# Nanobody design against a TusA family sulfurtransferase

The target is a sulfurtransferase TusA family protein from a Calditrichota bacterium.

Target sequence: MTIVVSKCLDCRGMDVFVSILKLPAALAPLRKGEVLELLSDDPAAHLDIAAWSRLTGYKLLDIYAREDFTRFFIQK

Starting nanobody, numbered sequentially along the chain: QVQLQESGGGLVQAGGSLRLSCVASGRTFSIYDTVWFRQAPGKERKFVAAILGDGTLYAESVKGRFTISRDNAKNTVHLQMNSLKPEDTAVYYCHSRDDSTGEYYWGKGTQVTVSS

Folding the sequences together gives this model.
């Protein structure tokens, strides 16, 4: 993995809908091209974050699914 | 009980093609979103492709080579993999939601091995 992360937003324990609501504020201070790492353990996150990326145009660089949570890499 | 099963994996030379299938027992995929992940030994499961409603999304490493599609009549999602490379070697998993329960399921995985 060669992705350099500028900020980590830890949303474990949260519904994916709450995570999505937090994403704009977490992305706001980043410069164009910088990467936010989102952590989520909501089973819905694999599908809903990918759909959010497609609808909003924020690029989802990668998703790494672990047994206990998933790491999403979102580019400003 | 919903169960997902992948098939179509195997050994192929670089540049070759494989078609993976993900079948959900007792359910239709016509309204269910599906994601393919892959896992190489010692690594995390990494996103490959998704079919989300009428739309698709691909990891950059597979764009132009892999195509995800859905066959509603057979309750099956396919992953067509062309121009395969050794770095595509992994166990491929499908992941989908059971709309009736809201629960998410992983398939058991199918091995894809690409020899140089």
């Amino acid at each position: 993995m060669t992705i350099v992360v500028s900020k980590c937003l830890d949303c474990r324990g949260m519904d994916v809908f709450v995570s999505i609501l937090k994403l704009p504020a977490a992305l706001a201070p980043l410069r164009k091209g910088e990467v936010l790492e989102l952590l989520s353990d909501d089973p819905a996150a694999h599908l809903d974050i990918a759909a959010w990326s497609r609808l909003t145009g924020y690029k989802l660089l990668d998703i790494y699914a672990r047994e206990d949570f998933t790491r999403f890499f979102i580019q400003k | 009980q919903v169960q997902l099963q992948e098939s179509g994996g195997g050994l192929v030379q670089a540049g070759g093609s494989l078609r993976l299938s993900c079948v959900a027992s007792g359910r239709t995929f016509s309204i269910y979103d599906t994601v393919w992940f892959r896992q190489a030994p010692g690594k995390e499961r990494k996103f490959v492709a998704a079919i989300l409603g009428d739309g698709t999304l691909y990891a950059e490493s597979v764009k132009g080579r892999f195509t995800i599609s859905r066959d509603n009549a057979k309750n099956t999602v396919h992953l067509q993999m062309n121009s395969l490379k050794p770095e595509d070697t992994a166990v491929y998993y499908c992941h989908s939601r059971d709309d009736s329960t809201g629960e998410y399921y992983w398939g058991k995985g199918t091995q894809v091995t690409v020899s140089s």

All structures and effects on binding described here are computed predictions, and none is measured.

## The CDR loops along the target helix

With Tyr104Gln, in the binder's CDR3, the modelled interaction gets weaker. Tyr104 lies against target Pro43, Ala44 and Leu47, a nonpolar patch where a loop meets a helix. The mutant cannot be placed reliably, so its contacts are unknown, but a flexible, polar glutamine probably covers this patch less well than a ring does.

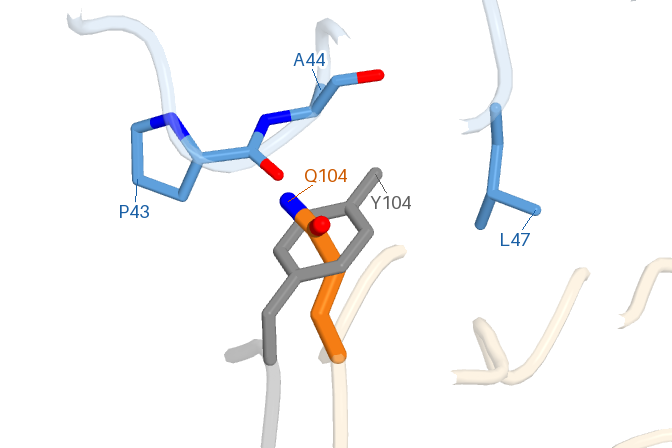
Tyr104Gln beside target Pro43, Ala44 and Leu47, with the old side chain in gray, the new one in orange and target residues in blue. Throughout, dashed lines are the polar contacts of just the one model drawn; only those that persist from model to model count as bonds in the text.

Thr34Met + Tyr104Arg is predicted to be deleterious. Thr34, in CDR1, only grazes target Leu47, while arginine at 104 brings a charge to the nonpolar patch. That may be a poor match, but the binding geometry is uncertain and the two replacements cannot be separated.

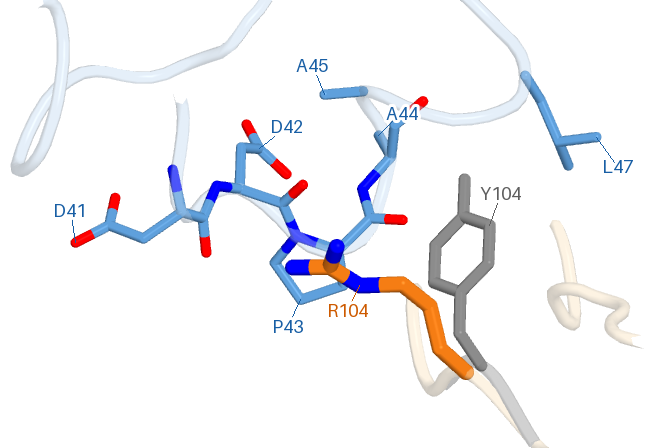
Tyr104Arg laid onto the earlier design's pose, near target Asp41 through Ala45 and Leu47.

Gly55Asn, in CDR2, comes out behind in the prediction. The glycine makes only glancing contact with Arg54 on the target helix. Asparagine could in principle accept a hydrogen bond from arginine, but no dependable model of this complex emerges, and the contacts leave the loss unexplained.

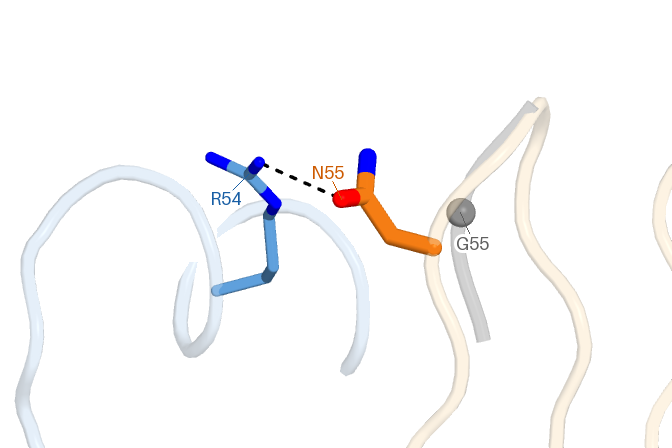
Gly55Asn next to target Arg54.

For Asp33Tyr + Leu57Ile + Tyr104Val, the predicted effect is negative. Asp33 in CDR1 rests on target Leu47, Leu57 in CDR2 on target Ala50, and Tyr104 on the patch around target Pro43. Three contact points change shape at once, and with the mutant's position unresolved, none can be singled out.

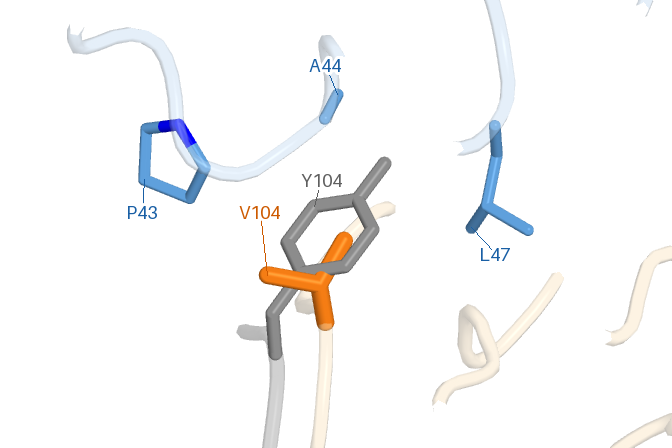
Tyr104Val with target Pro43, Ala44 and Leu47.

Ser30Gly + Tyr32Lys is predicted to be neutral. Neither original CDR1 residue touches the target consistently, which may explain the tolerance, although the mutant's own placement is uncertain. The starting sequence remains the best design so far.

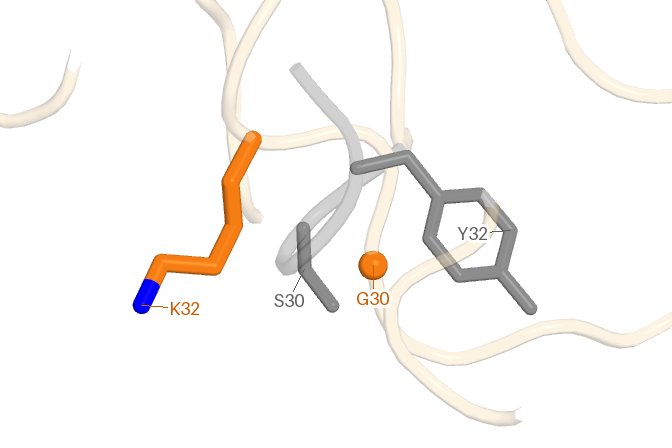
Ser30Gly and Tyr32Lys, with no target residue close enough to be drawn.

The modelled interaction weakens with Gly55Ser + Leu57Phe + Arg97Leu. The first two replacements alter the part of CDR2 facing target Ala50 and Arg54. The third removes a long, charged CDR3 side chain that leans on target Leu47. Leucine might seem a natural partner there, but no trustworthy arrangement shows what any of the three does.

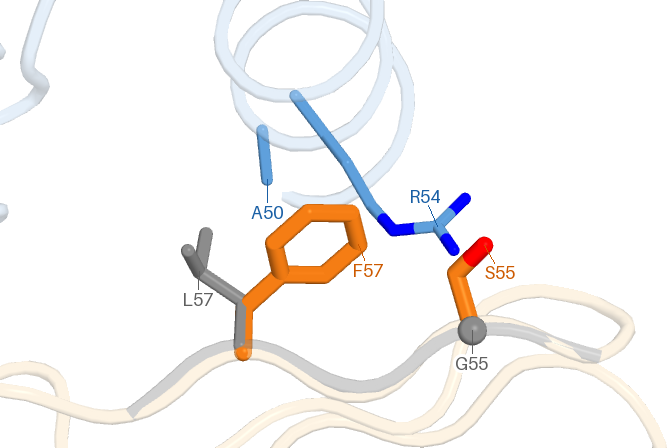
Leu57Phe and Gly55Ser laid onto the earlier design's pose, near target Ala50 and Arg54.

## CDR1 and CDR3 around target Leu47

Asp33Ser is predicted to be beneficial. The aspartate sits against target Leu47, whereas the smaller serine hardly reaches it, and binder Arg97 also loses its contact with that leucine. Since no contact is added, a plausible inference is that the gain comes from removing a charge, which is costly to shield from water against a nonpolar side chain. This mutant becomes the best design so far.

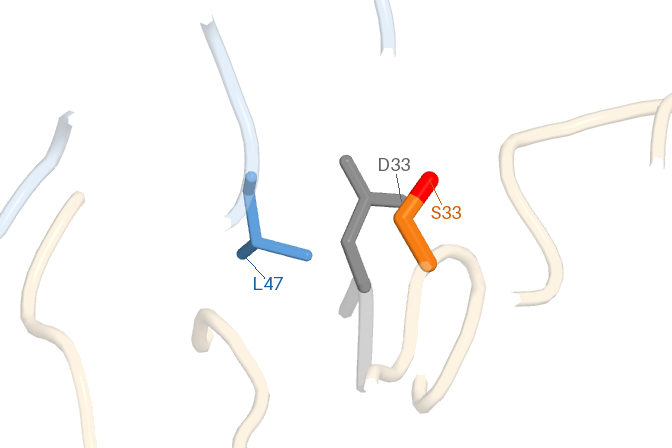
Asp33Ser beside target Leu47.

Added to that design, Ser96Arg has a strongly negative predicted effect. Ser96, at the base of CDR3, has no lasting contact with the target, and the mutant finds no clear position on it. The contacts offer no explanation, though a bulky arginine might disturb the loop or its neighbors, binder His95 and Arg97.

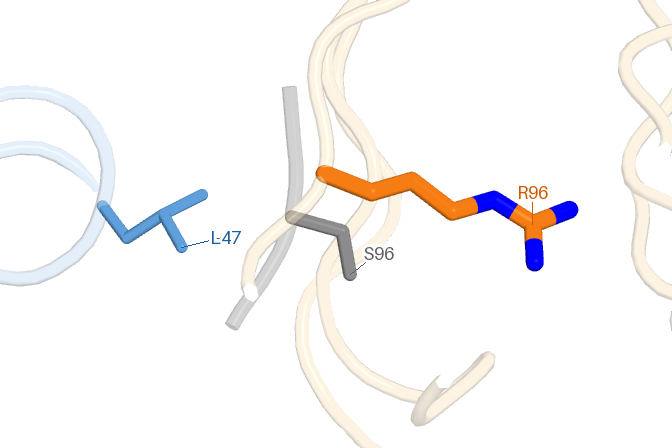
Ser96Arg near target Leu47.

## CDR2 and the helix from target Ala50 to Arg54

Leu57Tyr falls far behind the best design so far in the prediction. Leucine gives a compact hydrophobic contact with target Ala50. Tyrosine is longer and more rigid, and the surrounding binder residues may not accommodate it, but the modelled complex is too uncertain to confirm this.

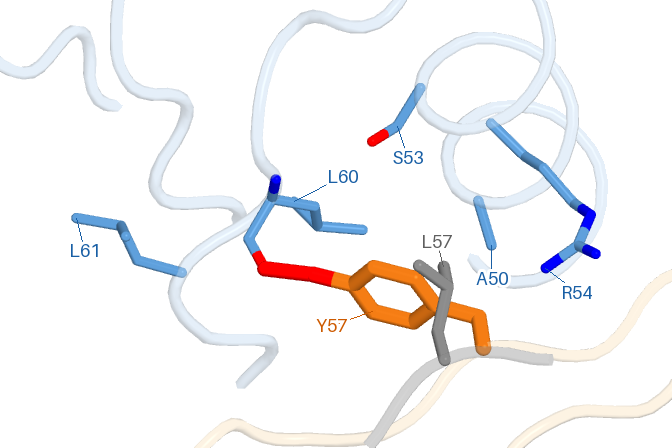
Leu57Tyr with target Ala50, Ser53, Arg54, Leu60 and Leu61.

With Thr56Gln + Leu57Phe + Tyr104Asp, the modelled interaction gets much weaker. Thr56 just brushes target Arg54, and Leu57 covers target Ala50. Aspartate at 104 would put a negative charge by the nonpolar patch and near target Asp48. That is a reasonable suspect, but it is not tested alone and the mutant has no settled placement.

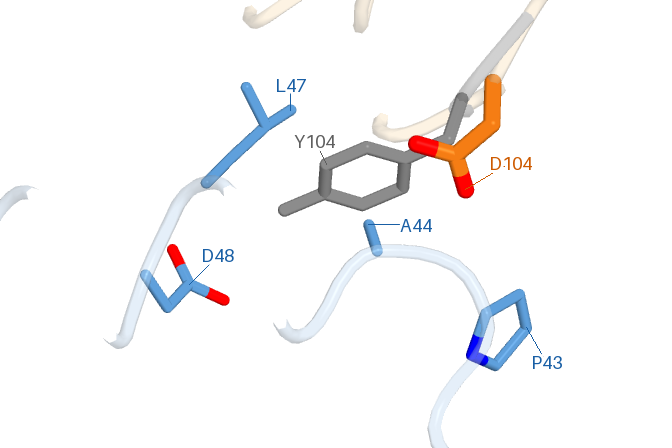
Tyr104Asp with target Pro43, Ala44, Leu47 and Asp48.

Leu57Tyr + Gly102Arg is predicted to be strongly deleterious. Gly102, in CDR3, makes no regular target contact, and the leucine on target Ala50 is again exchanged for a ring. The new contacts cannot be read. Leu57Tyr alone already brings a large predicted loss, and the arginine does not rescue it.

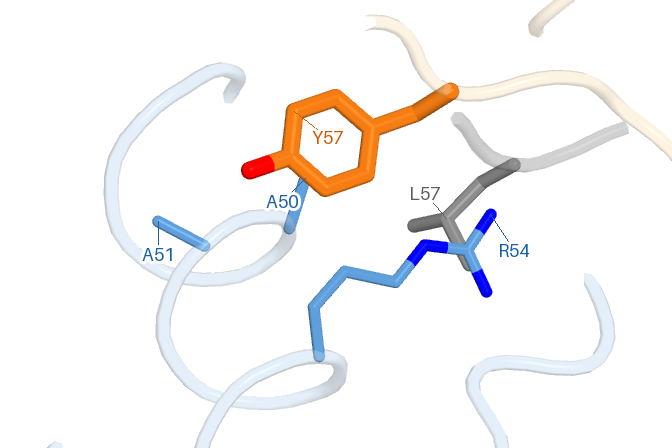
Leu57Tyr facing target Ala50, Ala51 and Arg54.

Val35Ser + Gly55Gln + Leu57Tyr comes out far ahead in the prediction and becomes the best design so far. In CDR1, Ser35 trades valine's contact with target Leu47 for a hydrogen bond to target His46. Gln55 forms a hydrogen bond to target Arg54, and the backbone of binder Thr56 adds another. Tyr57 extends from target Ala50 across Ala51 and Arg54, where the small alanines leave room for a flat ring.

The contacts shift elsewhere too. Binder Glu44 now lies against target Arg71, and binder Phe47 against target His46. Binder Phe37 leaves target Ile63, binder Leu52 leaves target Ala50, and the salt bridge from binder Glu60 to target Lys59 disappears. Given how Leu57Tyr fares alone, the ring probably needs one or both partner replacements, perhaps to seat the binder differently.

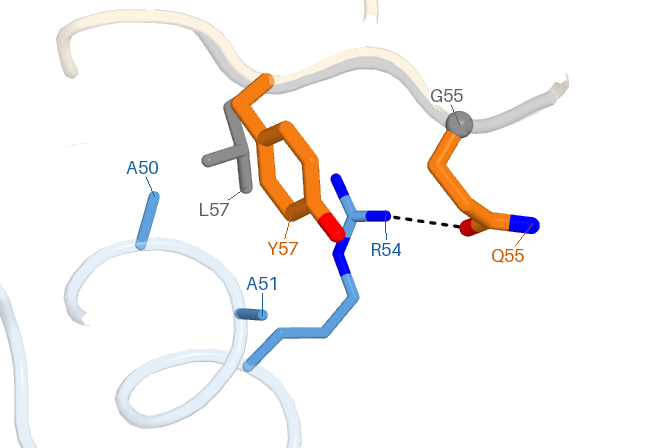
Leu57Tyr and Gly55Gln with target Ala50, Ala51 and Arg54, the old binder laid onto the new pose.

From this new base, the predicted effect of Thr56Asp + Tyr57Phe + Tyr104Leu is negative. Asp56 keeps the backbone hydrogen bond to target Arg54 but gains no salt bridge. Phe57 covers the same three helix residues as tyrosine, Leu104 still touches target Pro43 and Ala44, and binder Glu60 picks up a contact with target Lys59. Such similar contacts do not account for the loss.

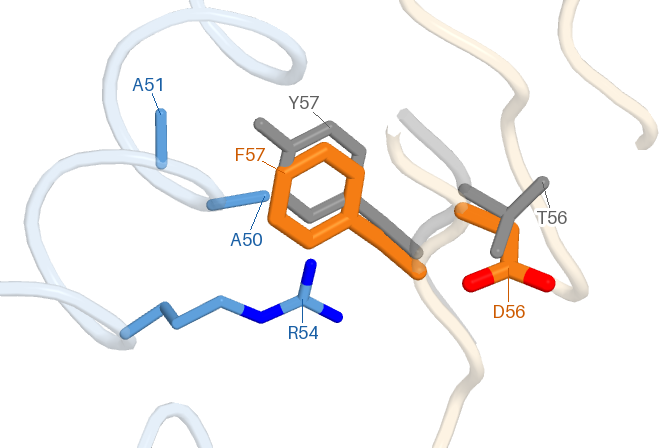
Tyr57Phe and Thr56Asp with target Ala50, Ala51 and Arg54.

## CDR3 and the loop at target Pro43 and Ala44

Gly102Arg on its own weakens the modelled interaction. Neither glycine nor arginine holds a contact with the target, yet binder Leu52 loses its packing against target Leu47. The effect is presumably indirect, perhaps because glycine allows a CDR3 shape that arginine disfavors.

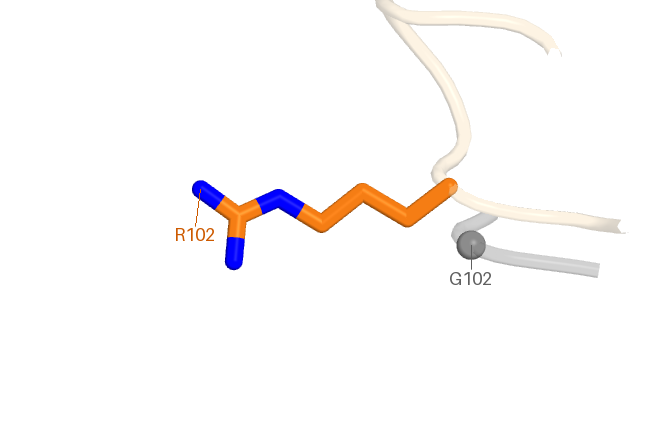
Gly102Arg, with no target residue within drawing range.

The prediction puts Tyr104Leu far behind the best design so far. Tyrosine spans target Pro43 and Ala44, while leucine reaches only Pro43, and binder Leu52 again comes off target Leu47. Hydrophobicity alone is evidently not enough here, and the branched side chain may fit less well than the flat ring.

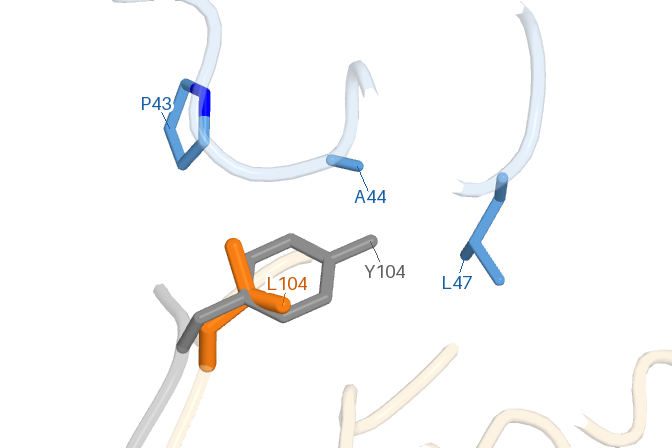
Tyr104Leu beside target Pro43, Ala44 and Leu47.

For Ser33Val + Tyr104Ala, the predicted effect is strongly negative. Valine packs against target Leu47, which serine scarcely touches, while Ala104 keeps target Pro43 but gives up Ala44. The added hydrophobic contact does not secure a gain, and either replacement, or their combination, could be responsible.

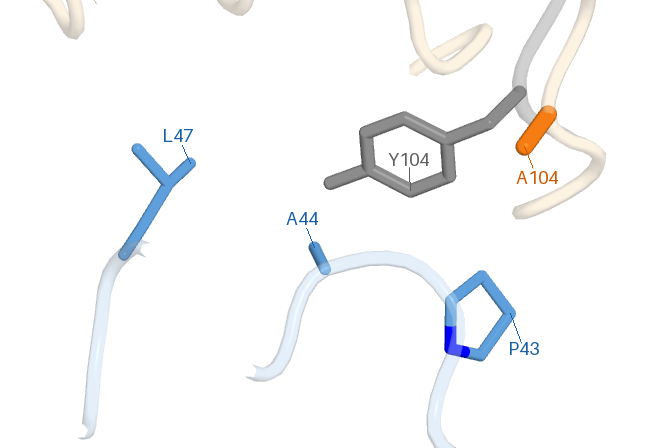
Tyr104Ala beside target Pro43, Ala44 and Leu47.

With Tyr57Phe + Tyr104Ala, the modelled interaction gets stronger, and this mutant becomes the best design so far. Phe57 retains the contacts with target Ala50, Ala51 and Arg54, so they do not require the hydroxyl. Ala104 again touches only target Pro43, but now binder His95 hydrogen-bonds to the Pro43 backbone and packs against target Ala44 and His46. Histidine may be taking over space vacated by the tyrosine. The preceding mutant also carries Ala104 without this gain, so the predicted benefit belongs to the pair in this background.

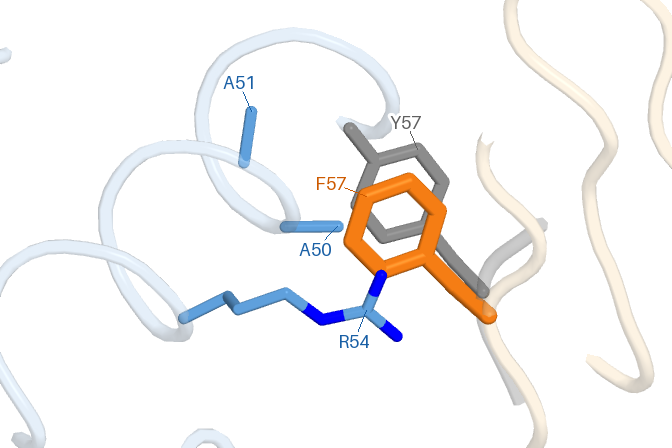
Tyr57Phe over target Ala50, Ala51 and Arg54.

Ser33Ala + His95Trp comes out about level in the prediction and is not carried forward. Alanine, like serine, only skims target Leu47. Trp95 covers target Ala44, His46 and Leu47 but lacks histidine's hydrogen bond to the Pro43 backbone. Binder Gln55 loses its hydrogen bond to target Arg54, and binder Arg97 loses both its contact with target Leu47 and a salt bridge to target Asp48. Broader packing may roughly offset these losses.

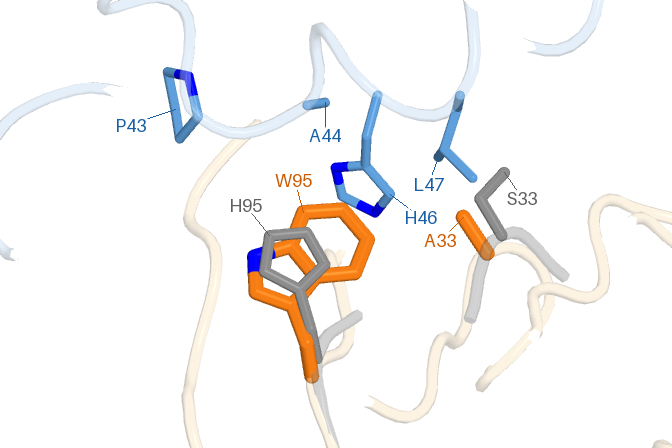
His95Trp and Ser33Ala with target Pro43, Ala44, His46 and Leu47.

## The resulting interface

The best design overall carries Asp33Ser + Val35Ser + Gly55Gln + Leu57Phe + Tyr104Ala relative to the start. It is predicted to bind far more strongly, and its interface is modelled with confidence.

Final sequence: QVQLQESGGGLVQAGGSLRLSCVASGRTFSIYSTSWFRQAPGKERKFVAAILGDQTFYAESVKGRFTISRDNAKNTVHLQMNSLKPEDTAVYYCHSRDDSTGEAYWGKGTQVTVSS

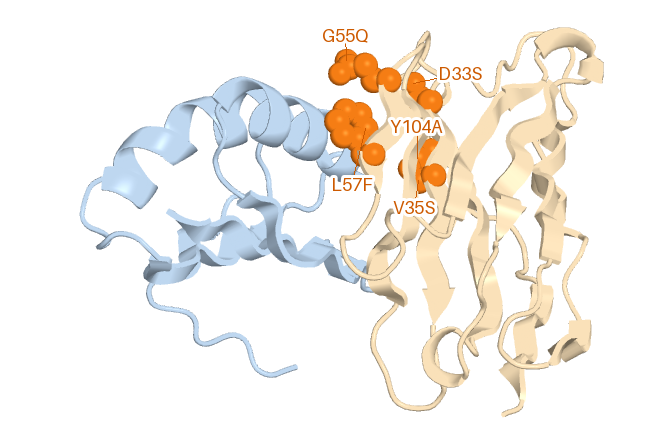
The whole final complex, with the target in pale blue, the binder in pale orange and side chains that differ from the start as orange spheres.

## What the target wants from a binder

The predictions favor a binder that engages both the target's strand edge and its helix. Along the strand, the backbones of framework residues Arg45 and Phe47 hydrogen-bond to target Ala65 and Ile63. Binder Glu44 forms salt bridges with target Arg66 and Arg71, and binder Lys46 with target Asp62. Binder Phe37, Phe47 and Trp106 supply aromatic packing around target His46, Ile63 and Ala65. These framework positions are never varied, so their importance is inferred from contacts alone.

On the helix, the favored combination is Ser35 bonded to target His46, Gln55 and the Thr56 backbone bonded to target Arg54, and an aromatic ring at binder 57 over target Ala50 and Ala51. The ring appears only in losing mutants until Ser35 and Gln55 accompany it. Near target Leu47, a small, uncharged residue at binder 33 is preferred, and binder Arg97 offers both packing and a salt bridge to target Asp48.

At target Pro43 and Ala44, the predictions favor Tyr104, or Ala104 together with Phe57 and a His95 that reaches the loop. They argue against glutamine or leucine at binder 104, asparagine at 55 and arginine at 96 or 102, each deleterious as a single replacement in the background tested. Both mutants with a charge at 104 also fall behind, though alongside other changes.